Editing a nanobody against a ribonuclease P protein

The target is the ribonuclease P protein component from Bryobacterales: MAGFPKSARILQSKDFRKVYDGGVRFSGPFFAAFCLRDPAPNLAHVFAPPRVGFTVTKTMGCAVVRNRMKRRLREALRPRLALLGGGWEIVLNARSRILLAPFAEIEREVEKLFFKCNG

The starting binder is a 118-residue nanobody: EVQLQESGGGLVQAGGSLRLSCAASGSTEYIWQMGWYRQAPGKQREVVAVINRPGEINYVDSVKGRFTISRDNAKNTVYLQMNSLKPEDTAVYYCNVLLYGDGWYNEWGKGTLVTVSS

The two are predicted to dock like this:
């Protein structure tokens, strides 16, 4: 079963809150994104690789539905994560339209997000 | 899996120049950051220069203005142009890549010796 590796994920509540509070919002048909970049992404003379958090509000459905929404988003993100610059932390909140969307459309929206981040 | 082939090391007089190359082969689509580290006798390995996939570059302070990192994406090759070399630049230079696979991990070259004589 393909998964999004823990080392590339935002996992702690405080880290999600930091991104929500300080990040720039991008809204699209399949997800909302909050994007925060570390102001000093090369502190140890190397760049910190990007991290991504995935969320779905409980009102979107039962756990099976919410997990499916997150899985479709993670699958679109996983091969593209390496395209982001150093120090990016991004929280993605999936929307229900992602359940039936053609996968190529989800992929294009992720690419649009990353283009805006790299700016 | 990624394999790294380094070249370009050698002996040079102070004030001279060398150009190091590191060619990556295998699953190179997962490389996010490439760079050079060095280790002098009796010292810890230290970063020299890095370049990430989007093209962001950083150097250790001691080499700024003298060394230039660059890459050729078509060849998956990173270069280190080393100018105005000093005896304290003498070290084994290692190519390093940071990859996104099942998590973030590093691969290392075997190293190439650079000796700068006074």
């Amino acid at each position: 079963m393909a998964g999004f590796p823990k080392s590339a994920r935002i996992l702690q509540s405080k880290d999600f809150r930091k991104v929500y509070d300080g990040g720039v919002r991008f809204s699209g048909p399949f997800f909302a994104a909050f994007c925060l970049r570390d102001p000093a992404p090369n502190l140890a003379h190397v760049f910190a690789p990007p991290r991504v958090g995935f969320t779905v509000t409980k009102t979107m459905g039962c756990a099976v539905v919410r997990n499916r929404m997150k899985r479709r988003l993670r699958e679109a993100l996983r091969p593209r994560l390496a395209l982001l610059g150093g120090g990016w932390e991004i929280v993605l909140n999936a929307r229900s339209r992602i359940l039936l969307a053609p996968f190529a459309e989800i992929e294009r929206e992720v690419e649009k997000l990353f283009f805006k981040c790299n700016g | 899996e990624v394999q790294l082939q380094e070249s370009g090391g050698g002996l040079v007089q102070a004030g001279g120049s060398l150009r190091l190359s590191c060619a990556a082969s295998g699953s190179t689509e997962y490389i996010w950051q490439m760079g050079w580290y060095r280790q002098a006798p009796g010292k810890q390995r230290e970063v020299v220069a890095v370049i990430n996939r989007p093209g962001e570059i950083n150097y250790v302070d001691s080499v700024k203005g003298r060394f230039t990192i660059s890459r050729d994406n078509a060849k998956n090759t990173v270069y280190l142009q080393m100018n105005s070399l000093k005896p304290e630049d003498t070290a084994v230079y290692y190519c390093n890549v940071l990859l996104y696979g099942d998590g973030w991990y590093n691969e290392w070259g075997k190293g190439t010796l650079v000796t700068v004589s006074s």

The site spans the target's loops at F4–A8, A44–P50 and A82–G86, strand residue R37, and helix residues R78, L81 and N118. Structures and binding effects here, however plausible, are computed rather than measured.

Each variant is compared with the parent, the best design so far. Edited residues belong to the binder, and the residues they touch belong to the target. Numbering is sequential along each chain, not by an antibody scheme.

1. Problem: N58 in CDR2 hydrogen-bonds to the H45 backbone and touches F47; Y100 in CDR3 rests on P5, R78 and L81. What does N58→L + Y100→L do to affinity? Solution: Predicted affinity holds steady, so the parent stays. L58 lies against P41, V46 and F47, while L100 keeps P5 and L81. New nonpolar contact may offset the lost bond.

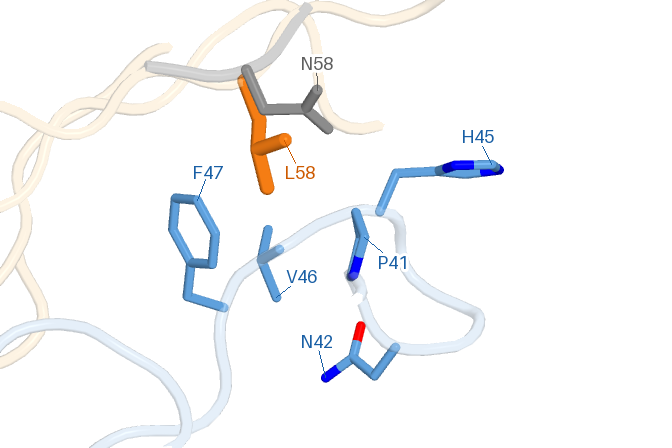
N58→L near the target's H45, V46 and F47, with the old side chain gray, the new one orange and the target blue. The close-ups each come from a single predicted structure, whose polar contacts are dashed; the text goes by what most predictions agree on, which may be fewer bonds.

2. Problem: I57 in CDR2 grazes F47; W104 in CDR3 touches S7, A8, P49, P50 and L81, with a backbone hydrogen bond to S7. Should we worry about I57→V + W104→H? Solution: Yes, binding is predicted to worsen. V57 still grazes F47, but H104 keeps only S7 and P49, without the bond. The smaller, more polar ring probably underfills this patch.

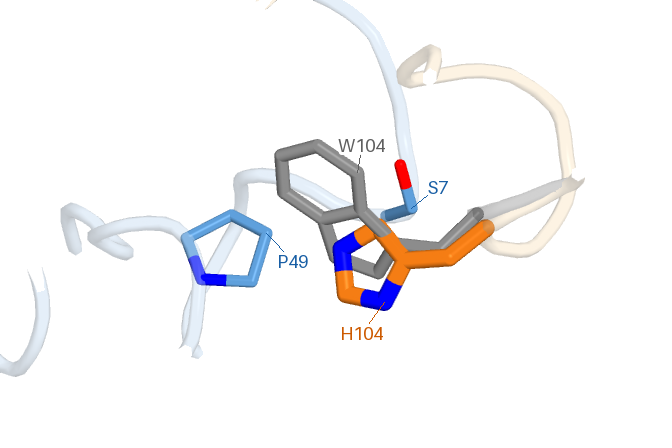
W104→H beside the target's S7 and P49, with the parent overlaid on the new pose.

3. Problem: G103 in CDR3 brushes P5 and S7, next to the broadly engaged W104. What is the expected outcome of G103→S + W104→F? Solution: Probably diminished binding. S103 only brushes S7, and F104 reaches just S7 and P49. The binder's G101 gains a backbone bond to S7, but its W32 loses A82 and G85. A nonpolar ring alone may not replace tryptophan.

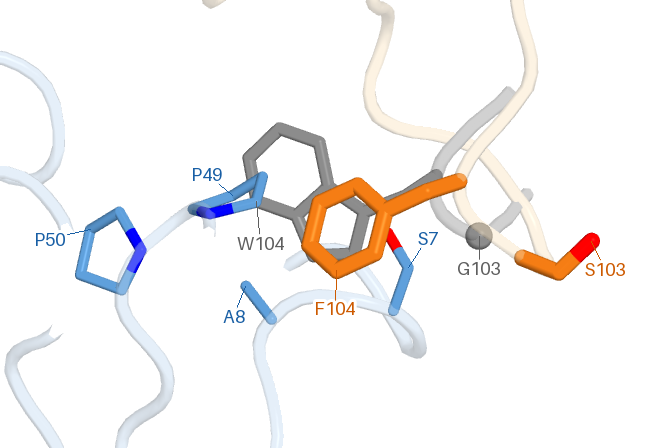
G103→S + W104→F near the target's S7, A8, P49 and P50, with the parent overlaid on the new pose.

4. Problem: Q33 in CDR1 touches F47 and hydrogen-bonds to its backbone; G101 in CDR3 skims P5. What does Q33→R + G101→Y do to affinity? Solution: Nothing meaningful is predicted, and the parent stays. R33 preserves the bond, and Y101 finds no lasting partner, which may explain the tolerance.

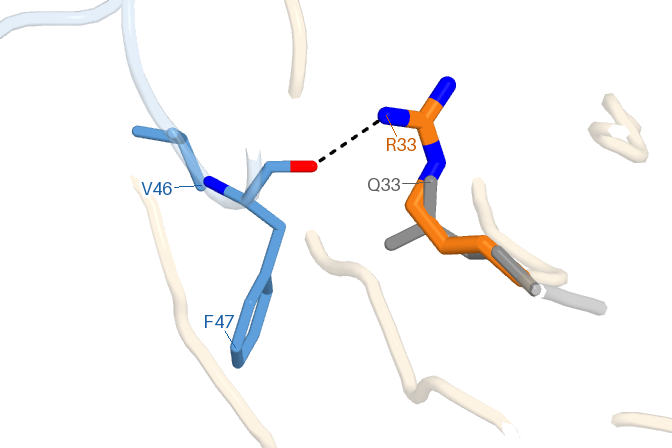
Q33→R beside the target's V46 and F47.

5. Problem: Y59 in CDR2 has no regular contact, while W104 spans S7 to L81. Could Y59→F + W104→F harm binding? Solution: Yes, predicted binding falls sharply, and no reliable bound structure emerges. Losing tryptophan is the likelier cause, but contacts do not explain why this fares worse than variant 3.

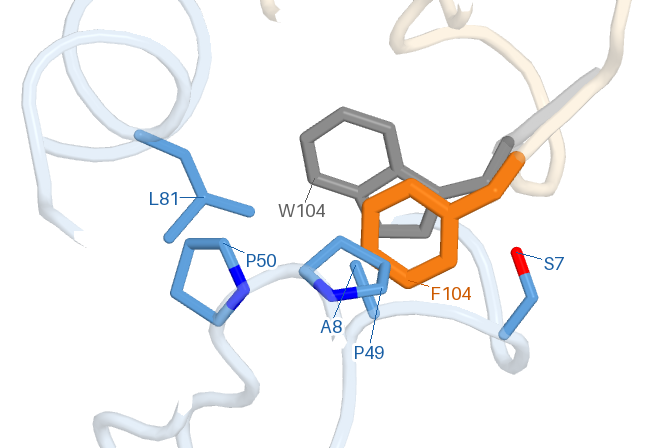
W104→F near the target's S7, P49, P50 and L81, overlaid on the parent's pose.

6. Problem: N58 bonds to the H45 backbone and touches F47. What is the expected outcome of N58→S? Solution: Probably unchanged binding, so the parent stays. S58 keeps both interactions and adds P41; a hydroxyl apparently substitutes for the amide.

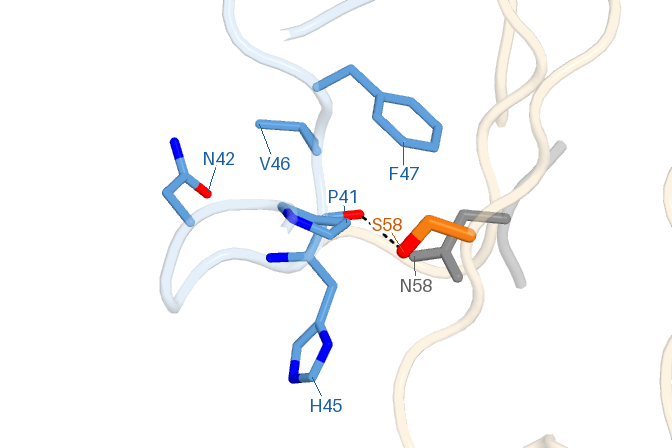
N58→S near the target's P41, H45 and F47.

7. Problem: N52 in CDR2 leans on F47, and Y100 on P5, R78 and L81. What does N52→L + Y100→R do to affinity? Solution: It greatly lowers predicted affinity, leaving the binding mode uncertain. A positive charge near the target's R78 may be repelled, though L52 could also contribute.

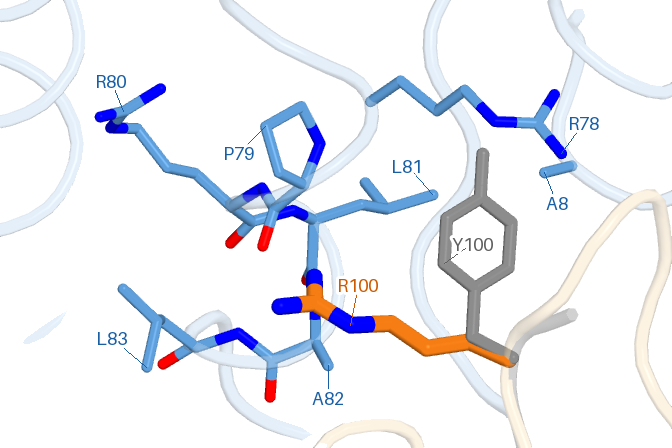
Y100→R near the target's R78, L81 and A82, overlaid on the parent's pose.

8. Problem: V50 in CDR2 touches V46 and F47; L98 in CDR3 and W104 both meet P49. Is V50→T + L98→E + W104→R a concern? Solution: Yes, binding is predicted to be far worse, with no dependable placement. All three edits put polar or charged groups against largely nonpolar surface, a plausible shared cause.

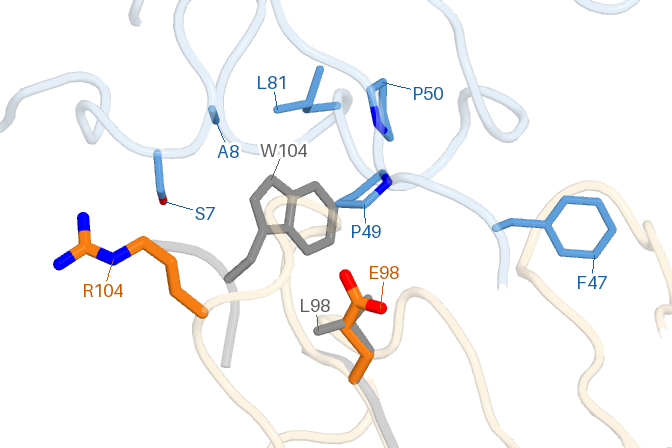
L98→E + W104→R near the target's F47, P49 and P50, overlaid on the parent's pose.

9. Problem: W32 in CDR1 lies against F47–P50, A82, G85 and G86, hydrogen-bonding to the A82 and L84 backbones. What is the expected outcome of W32→L? Solution: Probably much weaker binding, and the modelled complex becomes unreliable. Leucine has neither the broad ring nor its NH donor, so it probably cannot bridge the two target loops.

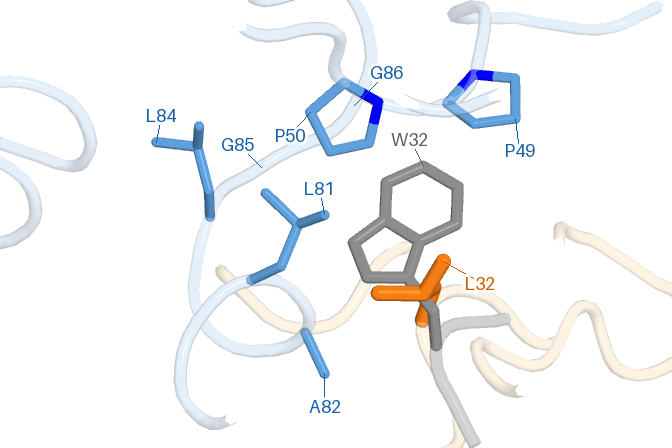
W32→L among the target's P49, P50, A82 and L84.

10. Problem: E56 in CDR2 forms a salt bridge with R37, touches F47 and hydrogen-bonds to the G86 backbone. What does E56→S do to affinity? Solution: Predicted affinity drops steeply, and no convincing complex forms. Serine gives up both charge and reach, and either could matter.

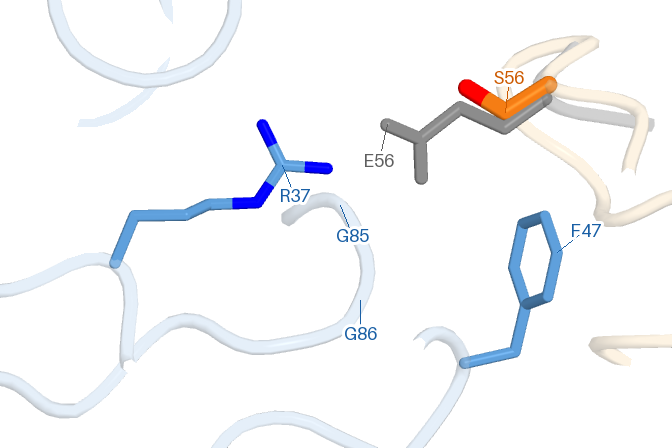
E56→S near the target's R37, F47 and G86.

11. Problem: Q33 bonds to F47, E56 pairs with R37, and Y100 covers P5, R78 and L81. Should we worry about Q33→P + E56→M + Y100→V? Solution: Yes, predicted binding is far worse, without a trustworthy structure. Removing a hydrogen-bonding group, a charge and a ring together may be too much; their shares cannot be separated.

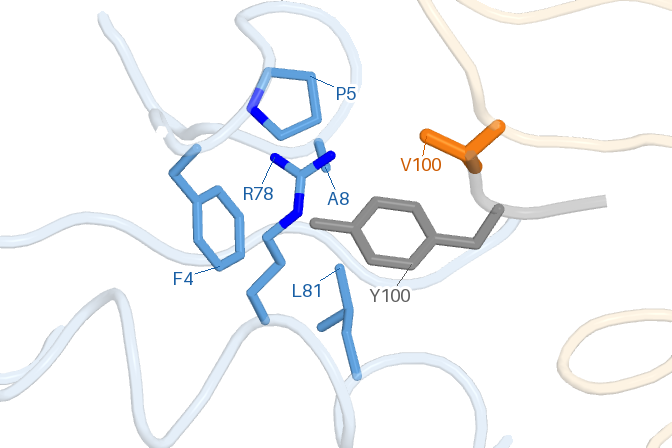
Y100→V near the target's P5, R78 and L81, overlaid on the parent's pose.

12. Problem: N52 and N58 touch F47, N58 bonds to H45, and L98 rests on P49. What is the expected outcome of N52→Q + N58→Q + L98→I? Solution: Probably improved binding, and this becomes the parent. Q58 lies against V46 and F47 and bonds to the F47 backbone, while the binder's Q33 loses its bond there. Q52 grazes F47 and G86; I98 keeps P49. Longer amides may suit this loop, but no edit is isolated.

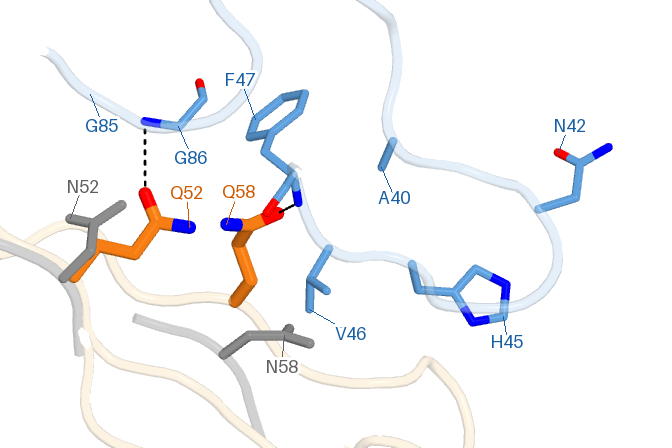
N52→Q + N58→Q near the target's V46, F47 and G86.

13. Problem: R53 in CDR2 only skims A82, L84 and G85. What does R53→F do to affinity? Solution: It raises predicted affinity, and the edit is carried forward. F53 settles against L83, probably because an aromatic ring suits leucine better than a charged group does.

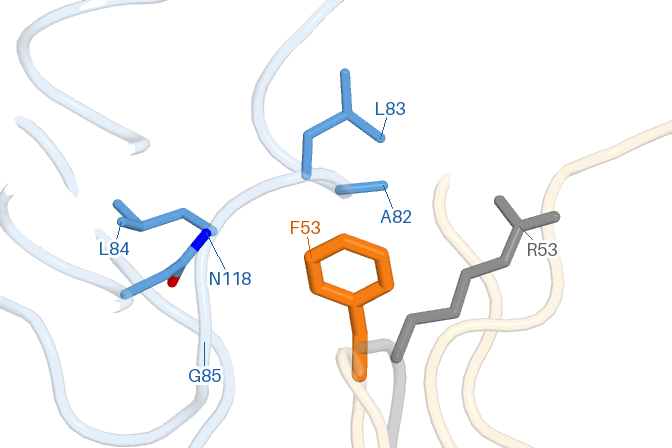
R53→F beside the target's A82, L83 and L84.

14. Problem: Y30 in CDR1 now touches A82, and F53 touches L83. Could Y30→P + F53→Y harm binding? Solution: No, it is predicted to enhance it, and both edits join the parent. The partners stay the same, so contacts do not explain the gain; proline might stiffen CDR1.

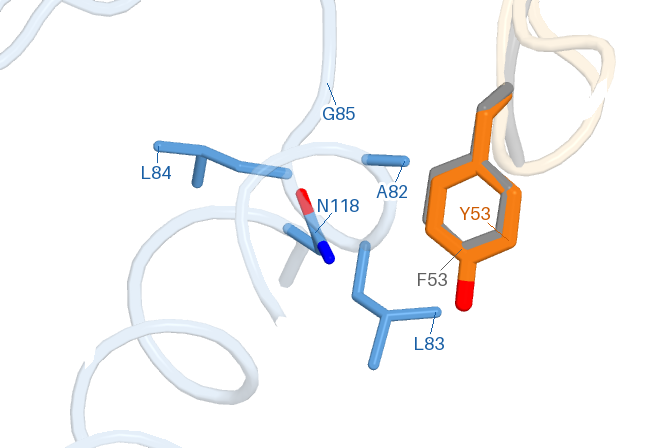
F53→Y beside the target's L83 and N118.

15. Problem: P30 sits against A82. What is the expected outcome of P30→I? Solution: Probably unchanged binding, and proline stays. I30 also meets A82, suggesting that modest nonpolar contact suffices without proline's rigidity.

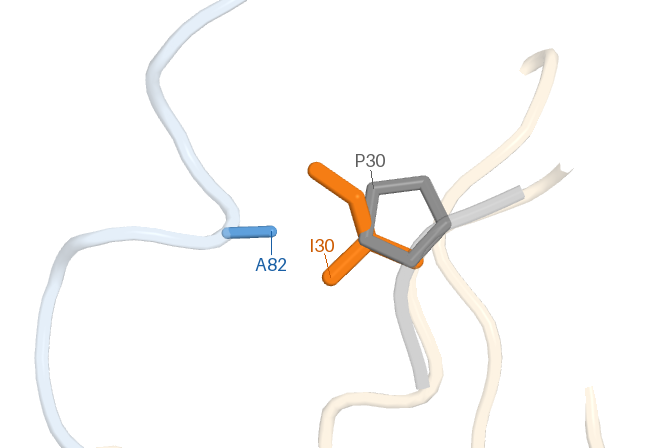
P30→I beside the target's A82.

16. Problem: Y100 now hydrogen-bonds to the R78 backbone and rests on R78, L81 and A82. What does Y100→M do to affinity? Solution: It lowers predicted affinity. M100 touches P5 and L81 but loses R78 and A82. The missing bond may matter; the parent of variant 1, where leucine was tolerated, lacked it.

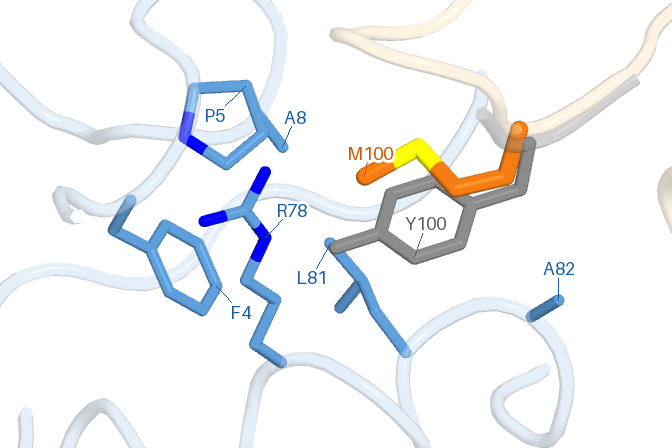
Y100→M near the target's P5, R78, L81 and A82.

17. Problem: Q33 now only brushes V46, Y53 touches L83, and Y100 bonds to R78. Is Q33→Y + Y53→T + Y100→I a concern? Solution: Yes, predicted binding worsens greatly, and the placement is unresolved. Losing two contacting rings probably hurts, and Y33 might add crowding.

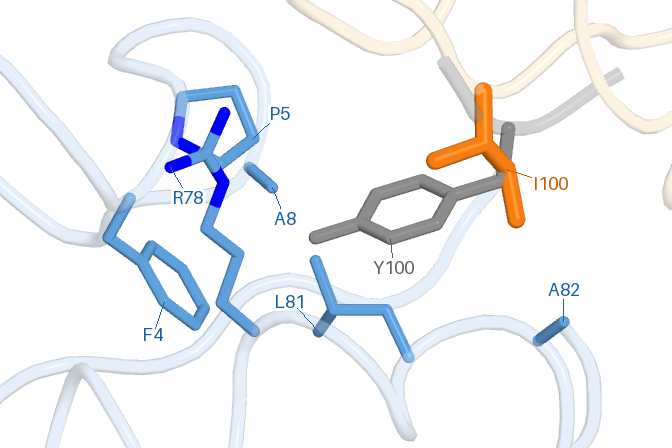
Y100→I near the target's R78, L81 and A82.

18. Problem: Q52 and Q58 both now bond to the F47 backbone, and Q58 rests on V46 and F47. What is the expected outcome of Q52→N + Q58→N? Solution: Probably much weaker binding. N52 grazes F47, G85 and G86, N58 still touches F47, and both bonds vanish. The binder's P30 and I98 also lose their contacts. The shorter amides apparently fall short in this pose, supporting the glutamines as a pair.

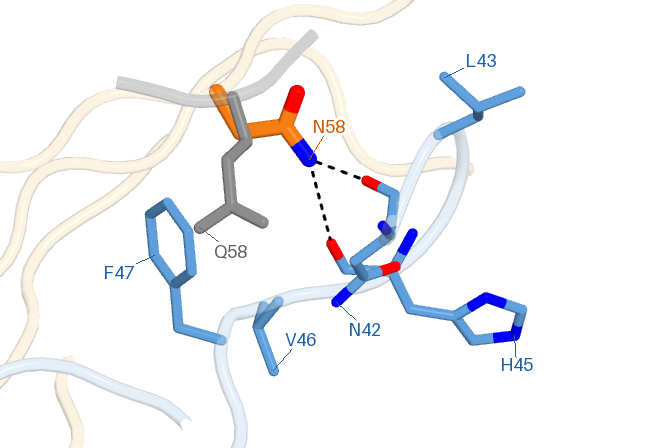
Q58→N near the target's H45, V46 and F47.

19. Problem: Y53 touches L83; E56 pairs with R37 and touches F47. What does Y53→F + E56→N do to affinity? Solution: Predicted affinity holds steady, so the parent stays. F53 keeps L83, while N56 only grazes R37. The salt bridge thus seems dispensable here, despite variant 10. Asparagine may serve better than serine, or the newer contacts may compensate.

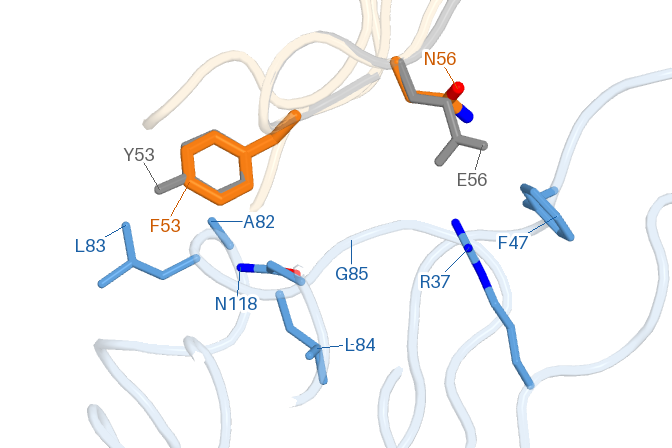
Y53→F + E56→N near the target's R37, F47 and L83.

The best design is variant 14, carrying Y30→P + N52→Q + R53→Y + N58→Q + L98→I. It has a confidently modelled interface and is predicted to bind far better than the start.

Its sequence is: EVQLQESGGGLVQAGGSLRLSCAASGSTEPIWQMGWYRQAPGKQREVVAVIQYPGEIQYVDSVKGRFTISRDNAKNTVYLQMNSLKPEDTAVYYCNVILYGDGWYNEWGKGTLVTVSS

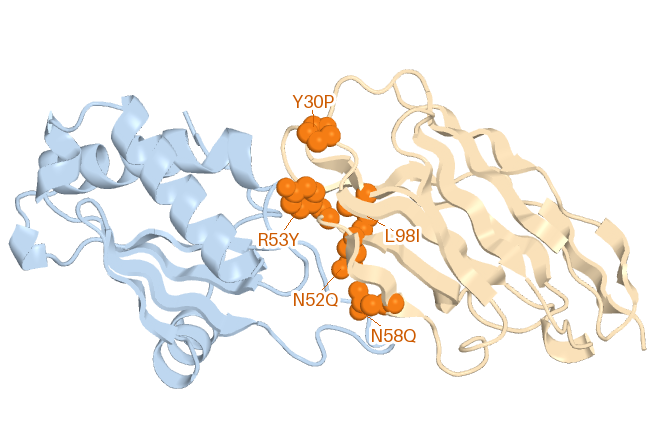
The final complex, target pale blue and binder pale orange, with side chains that differ from the start as orange spheres.

What does this target want? The predictions favor tryptophans at binder positions 32 and 104, both covering the target's P49, P50 and A82 and bonding to its backbone. They favor glutamines at 52 and 58 to reach the target's F47 backbone, tyrosine at 100 to bond with R78, and an aromatic ring at 53 against L83. Nonpolar binder residues complete the surface: V47 and V50 on the target's V46, I98 on P49, and proline or isoleucine at 30 on A82. Position 56 takes glutamate facing R37, or asparagine in the later design.

The predictions argue against shrinking either tryptophan, shortening both glutamines, or using methionine at 100 or serine at 56. Charges at 98, 100 and 104 also look unfavorable, though they were tried only alongside other edits.